The target is octanoyltransferase, with the sequence: MEWRFADTPVSYPEALAFMDDRIAKIREDRAGECVWLLEHPPLYTAGTSADPADLLSPDRFPVYAAGRGGQYTYHGPGQRVGYVMLDLRRRGKDVRCFVHNLEELMIRALAEFNIRGERREGRVGIWVARGGGREDKIGAIGVRVRHWITFHGFALNVEPDLSHFSGIVPCGISDHGVTSLWDLGQTATLQEVDSALMRSFDAVFGPCPTESLTST

The starting minibinder is: DKFAEELRKYEDKHPEKVNKLMKTEDPEELLKIAEEMQKANDRSLALMAIIVLTDLMEKGEIDDLEIFR

This is the structural model for those sequences.
Amino acid sequence: MEWRFADTPVSYPEALAFMDDRIAKIREDRAGECVWLLEHPPLYTAGTSADPADLLSPDRFPVYAAGRGGQYTYHGPGQRVGYVMLDLRRRGKDVRCFVHNLEELMIRALAEFNIRGERREGRVGIWVARGGGREDKIGAIGVRVRHWITFHGFALNVEPDLSHFSGIVPCGISDHGVTSLWDLGQTATLQEVDSALMRSFDAVFGPCPTESLTST
Amino acid sequence: DKFAEELRKYEDKHPEKVNKLMKTEDPEELLKIAEEMQKANDRSLALMAIIVLTDLMEKGEIDDLEIFR
Repeated sequence: MEWRFADTPVSYPEALAFMDDRIAKIREDRAGECVWLLEHPPLYTAGTSADPADLLSPDRFPVYAAGRGGQYTYHGPGQRVGYVMLDLRRRGKDVRCFVHNLEELMIRALAEFNIRGERREGRVGIWVARGGGREDKIGAIGVRVRHWITFHGFALNVEPDLSHFSGIVPCGISDHGVTSLWDLGQTATLQEVDSALMRSFDAVFGPCPTESLTST
Repeated sequence: DKFAEELRKYEDKHPEKVNKLMKTEDPEELLKIAEEMQKANDRSLALMAIIVLTDLMEKGEIDDLEIFR
């Protein structure tokens, strides 16, 4: 498995092209699995269920069709994007376990910075309690599986400009906000967050026994 | 059998959806219901959609699936 890092923001079309090429090669046993840690320039992505009314600032950043279900989201500098290209034919054909492991990876990485990231039954993503009953989203997951090869992955808010989220209604959730490590007082670098993700990866994505799902 | 067992875990939360999924045999209709369940931004419905999509992929009815979390 290859860990890949981009030193400068990667355009969305370039990232899609890389992922398409890599997963085809993985399927053909011509390349290994890949985890790609990167940033995008500021952009919005629109899923197939995105309500046009949820794009509040349509001219602020480029908008890309994501070609999948879901709503609007934001990517930009200071947000760590992880594109995870794994071969489920070798790891076990269990997409729920894979999604659970992406969540767990982000939760364990946040814990290294004394941040309690949590799953929520009624909402997607990784959430942090802010006191007074408020909860803010710190991480998002968007996954695709083609011929049992995964691609896309997660986005974790390290130090993005959170005001850029004001141009959308993210995931249709209007009564909750977004946060980041820096907004919570943890001024970690992207490289420090990368190290935390890498430390937990083998423990989380090692053998995935069928009973390892926390569906209880 | 495994498909049915996994879906029954959601019967208390989503009895009508579980019943509809159990009665549906057409792969194209199952795919449509799974896509609709993901639009609700509800974790239980999203997990049910994963169960359906994974089963369809295992049976070779689809070769590409998409999950939003």

All structures and binding effects described here are computed predictions, not measurements.

The first trial, E66D+I67D, alters the binder's strand, where E66 lies against target R68 and hydrogen-bonds to the target backbone at G69, and I67 pairs its backbone with target V143. The predicted binding call is a large loss. The variant cannot be placed reliably on the target. A charge replacing the hydrophobic I67 may disrupt strand pairing, though shortening E66 could also contribute.

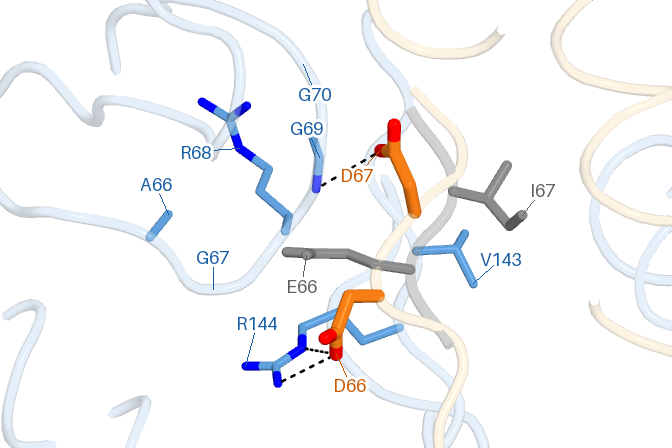
E66D+I67D near target R68, G69 and V143, with old side chains gray, new ones orange and target residues blue. These views use one predicted model apiece and draw its polar contacts as dashes; only those that persist from model to model count as bonds in the text.

S44Y+L47W enlarges two residues of the binder's fourth helix: S44 hydrogen-bonds to target E121, and L47 rests on target R96. Introduced into this binder, the pair is a predicted setback for binding. Neither ring finds a lasting partner, and binder K13 and R43 lose bonds to target E121, suggesting that the added bulk unseats the helix.

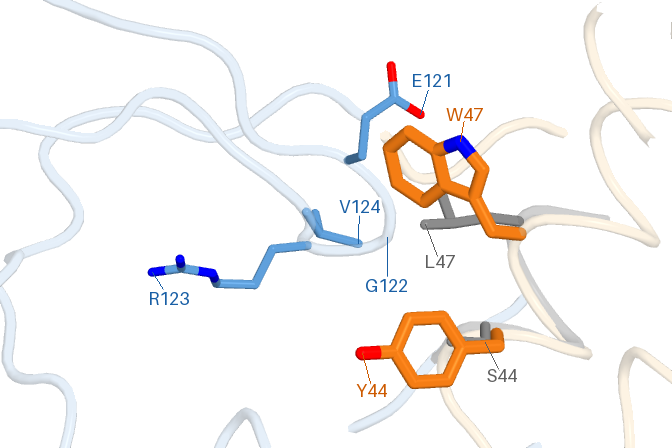
S44Y+L47W near target E121 to V124, with the parent overlaid on the new pose.

E6Q+N41Y replaces E6, which forms a salt bridge with target R96, and N41, which hydrogen-bonds to the backbone of target C171. The expectation is that it weakens binding. Y41 reaches target V124, C171 and K137, but Q6 only grazes target R96, which also loses contact with binder L47. The tyrosine's new contacts apparently do not repay those given up.

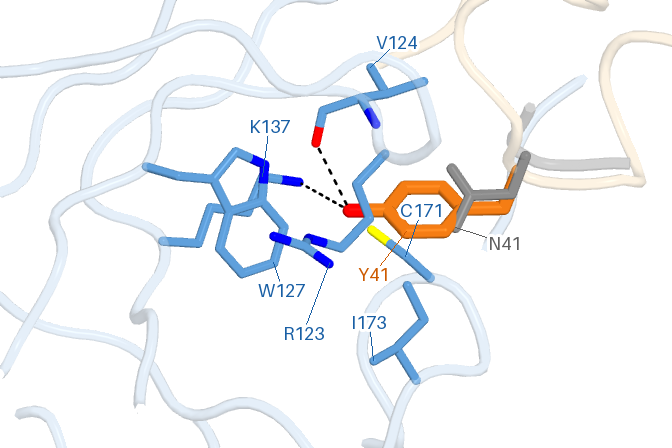
N41Y among target V124, K137, C171 and I173.

In D42E+D64R, the loop residue D42 starts with only faint contact to target E121 and G122, while D64 forms salt bridges with target R144 and R146. For binding, the pair is predicted to be very harmful. No dependable complex emerges. Repulsion between the new arginine and the target's arginines is plausible, but its effect cannot be separated from that of D42E.

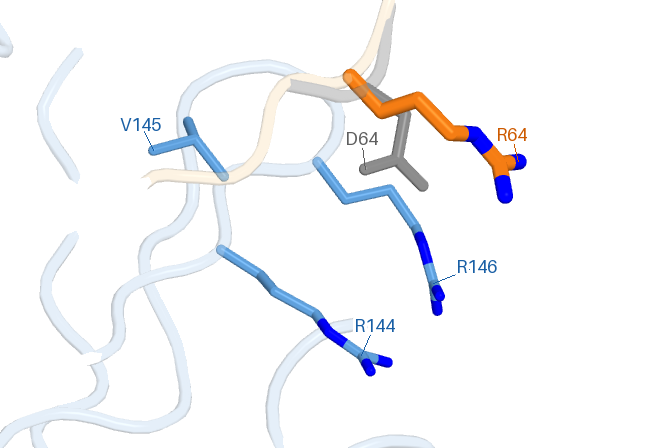
D64R beside target R144, V145 and R146.

R43F+I51T removes an arginine that bridges to target E103 and lies along target R119 to E121, together with an isoleucine resting on target R96. With these substitutions, the binder's modelled hold loosens. F43 still touches target R119 and E121 but lacks the salt bridge and a backbone bond, and T51 scarcely reaches the target. Binder N41 and S44 also lose hydrogen bonds, so R43 may help position its neighbors.

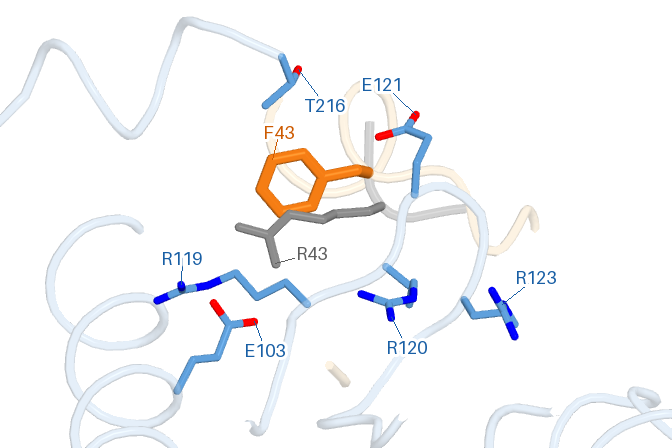
R43F with target E103, R119, E121 and T216.

I50K+D63M changes I50, nestled against target V95, R96 and V99, and D63, whose backbone bonds to that of target H147. The computed binding call is a large loss. No convincing bound arrangement is found. One likely cost is putting a positive lysine beside two valines and an arginine, although D63M is not cleared.

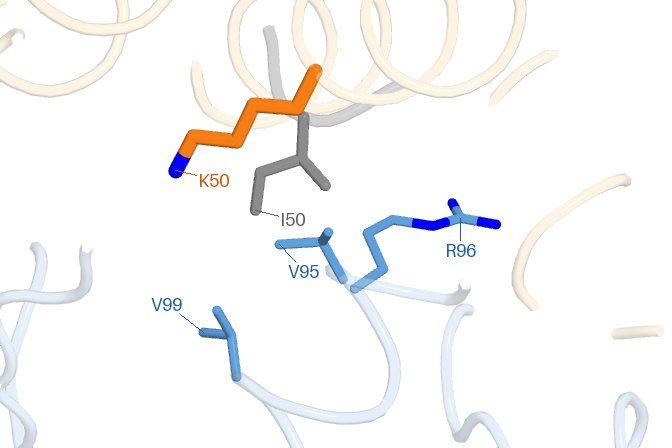
I50K near target V95, R96 and V99, with the variant overlaid on the parent's pose.

R43G+F68L strips away the side chain that pairs with target E103 and replaces a ring lying over target G69 and G70. In this binder, it is a major setback for predicted binding. L68 keeps both glycine contacts, whereas G43 nearly leaves the target and binder N41, S44 and L47 lose interactions. This points toward position 43, where glycine may also destabilize the helix.

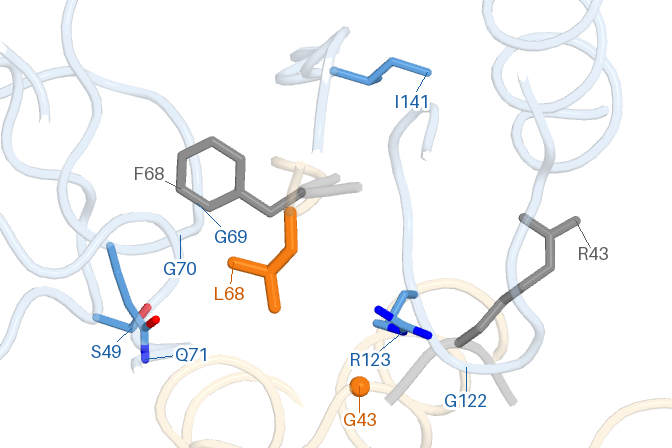
R43G+F68L with target G69, G70, G122 and R123.

I50Y+T54L enlarges I50, on the target's V95 and V99 patch, and T54, which touches target W148. It is expected to weaken binding greatly. L54 meets target V95 and R96, Y50 only brushes target V99, and the binder shifts, breaking the salt bridge from its R43 to target E103. This helix face seems to have little room for larger side chains.

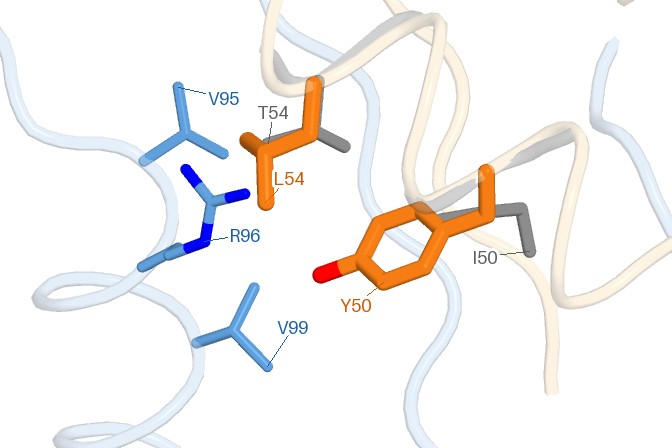
I50Y+T54L near target V95, R96 and V99, with the parent overlaid on the new pose.

Y10F+E58D alters Y10, at the fringe of target R96, and E58, which leans on target W148. For binding, the pair is predicted to be inconsequential. F10 has no persistent target contact, and D58 still reaches the tryptophan. Neither the hydroxyl nor the longer acid appears essential.

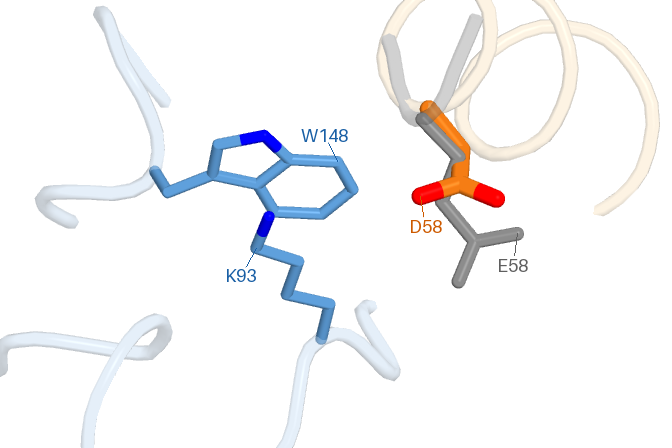
E58D beside target K93 and W148.

T54Q+D63L revisits the residues touching target W148 and H147, respectively. With it, the predicted hold on the target loosens. Yet Q54 adds hydrogen bonds to the target backbone at K93 and V95, and L63 preserves the aspartate's contacts. The contacts do not explain the loss, and they show that extra hydrogen bonds need not make a better design.

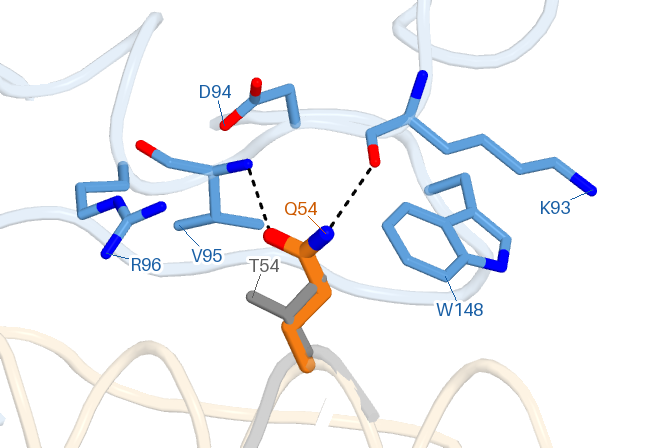
T54Q with target K93, D94, V95 and W148.

D42P+D64E puts proline in the loop near target G122 and lengthens the acid that bridges target R144 and R146. The predicted call for binding is a large loss. The variant has no trustworthy placement to inspect. Since glutamate keeps the charge, distortion of the loop by proline is the likelier cause.

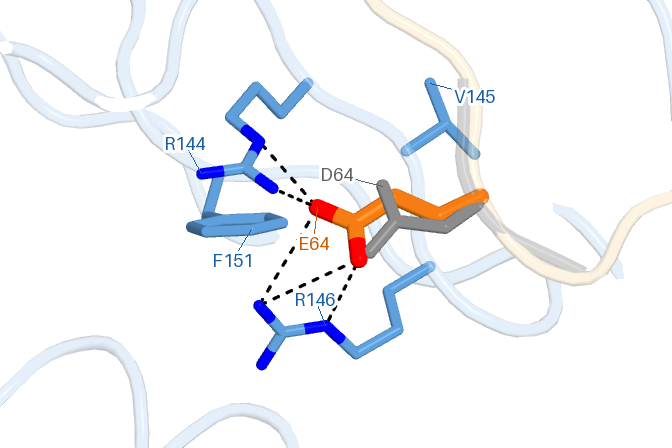
D64E near target R144, R146 and F151.

T54S+I67V trims a carbon from both T54, against target W148, and I67, paired through its backbone with target V143. Introduced together, the substitutions are an improvement for predicted binding. V67 keeps the backbone bond and now fits against target V143, while S54 makes only slight contact. The smaller residues may let the strand seat more closely, though neither can be credited alone. This variant becomes the parent.

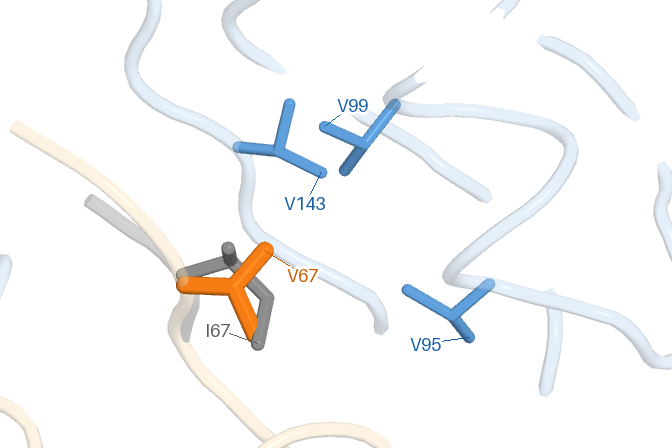
I67V among target V95, V99 and V143.

D64E+R69M lengthens the acid facing target R144 and R146 and replaces the terminal arginine, which in this parent bonds to the backbone of target I141 but lies near the like charge of target R68. The expectation is that it strengthens binding. E64 retains both salt bridges, and M69 settles against target V99 and I141, adding a backbone bond to target G125. Exchanging repulsion for hydrophobic contact is a plausible reason. Both substitutions pass into the new parent, and the tolerance of E64 casts further suspicion on the earlier proline.

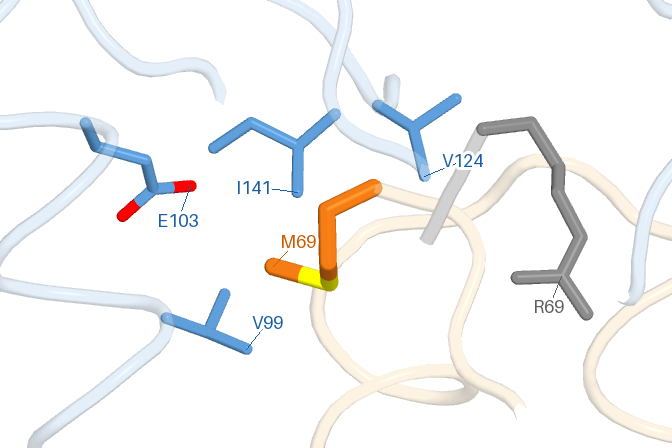
R69M near target V99, V124 and I141, with the preceding parent overlaid on the new pose.

D42V+E64D replaces D42, now resting on target G122, and shortens the acid between target R144 and R146 again. For binding, it is computed to be harmful. Both positions keep their partners, but binder E6 loses its salt bridge to target R96. Valine may suit the loop poorly, or glutamate may have the better reach; the local contacts do not decide.

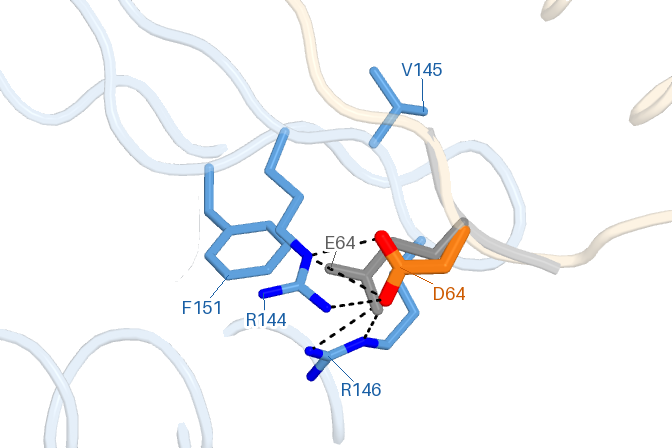
E64D near target R144, R146 and F151.

K13E+E35R reverses the charges of K13, which bridges to target E121, and E35, which skims target S49. With both reversals, the modelled hold is essentially unchanged. E13 now faces a like charge, and R35 finds no stable partner. The lost bridge is probably peripheral, where water could screen the charges, and the parent is retained.

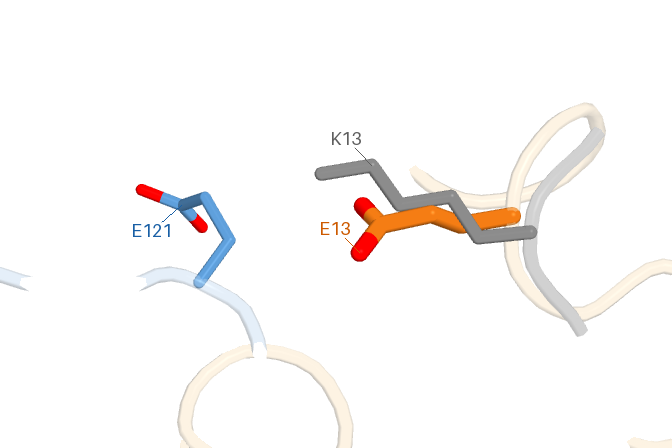
K13E beside target E121.

M57W+L65W replaces M57, against target V145 and W148, and L65, against target V95 and V145. The binding call is a large predicted loss. Both side chains lose their packing with target V145, although W65 keeps a backbone bond to it. Binder D63 also parts from target H147, suggesting that the bulky rings pry at this end of the strand.

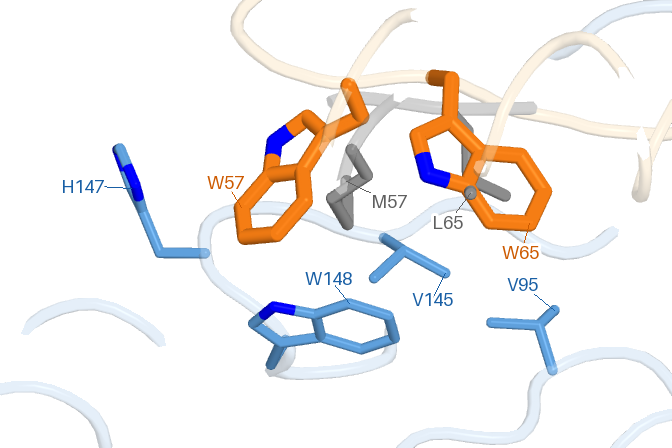
M57W+L65W among target V95, V145, H147 and W148.

K39Q+E64I changes K39, which contacts target S49 and Q71, and removes the acid bridging target R144 and R146. Introduced into the parent, it is about neutral for predicted binding and is not carried forward. Q39 still touches target S49, I64 lies against target R146 and F151, and binder E66 picks up a salt bridge to target R144. Packing and the neighboring acid may compensate for the missing charge.

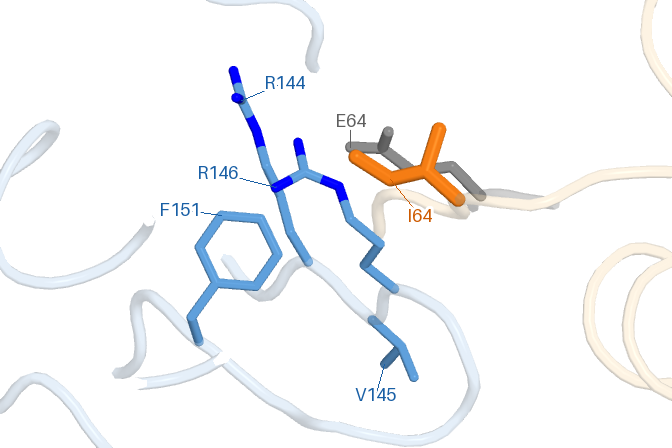
E64I near target R144, R146 and F151.

The best design carries T54S+D64E+I67V+R69M and is predicted to bind far better than the start. Its sequence is: DKFAEELRKYEDKHPEKVNKLMKTEDPEELLKIAEEMQKANDRSLALMAIIVLSDLMEKGEIDELEVFM

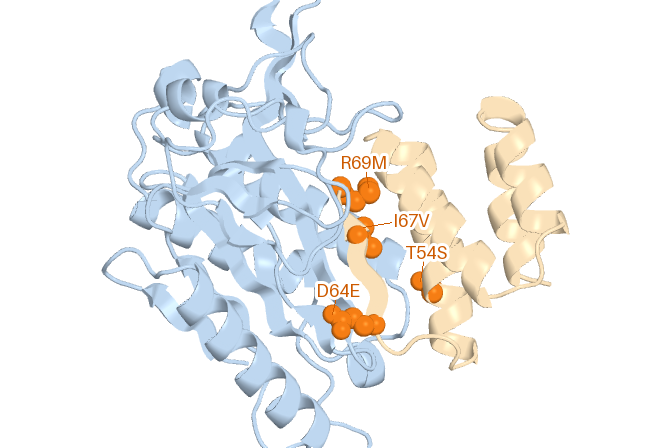
The final complex, with the target pale blue, the binder pale orange and the side chains that differ from the start as orange spheres.

The predictions favor a binder whose residues 63 to 69 pair through their backbone with target I141, V143, V145 and H147. Hydrophobic side chains of modest bulk suit this stretch: leucine at binder position 65, valine at 67 and methionine at 69. Glutamates at binder positions 64 and 66 complement the target's arginines, although isoleucine is tolerated at 64 with E66 present.

On the fourth helix, the predictions favor aliphatic L47, I50 and I51 around target V95 and R96, a small residue at binder position 54, and the binder's M57 against target V145 and W148. They also favor keeping binder N41, D42, R43 and S44, with the arginine paired to target E103, since every trial that alters this segment fares worse. Binder positions 10, 13, 35, 39 and 58 accept the substitutions tried.

Because substitutions come in pairs, the warnings for individual binder positions are inferences. The predictions argue against large aromatic residues at 44, 47, 50, 57 and 65, charges at 50 and 67, larger side chains at 54, arginine at 64, proline at 42 and glycine at 43.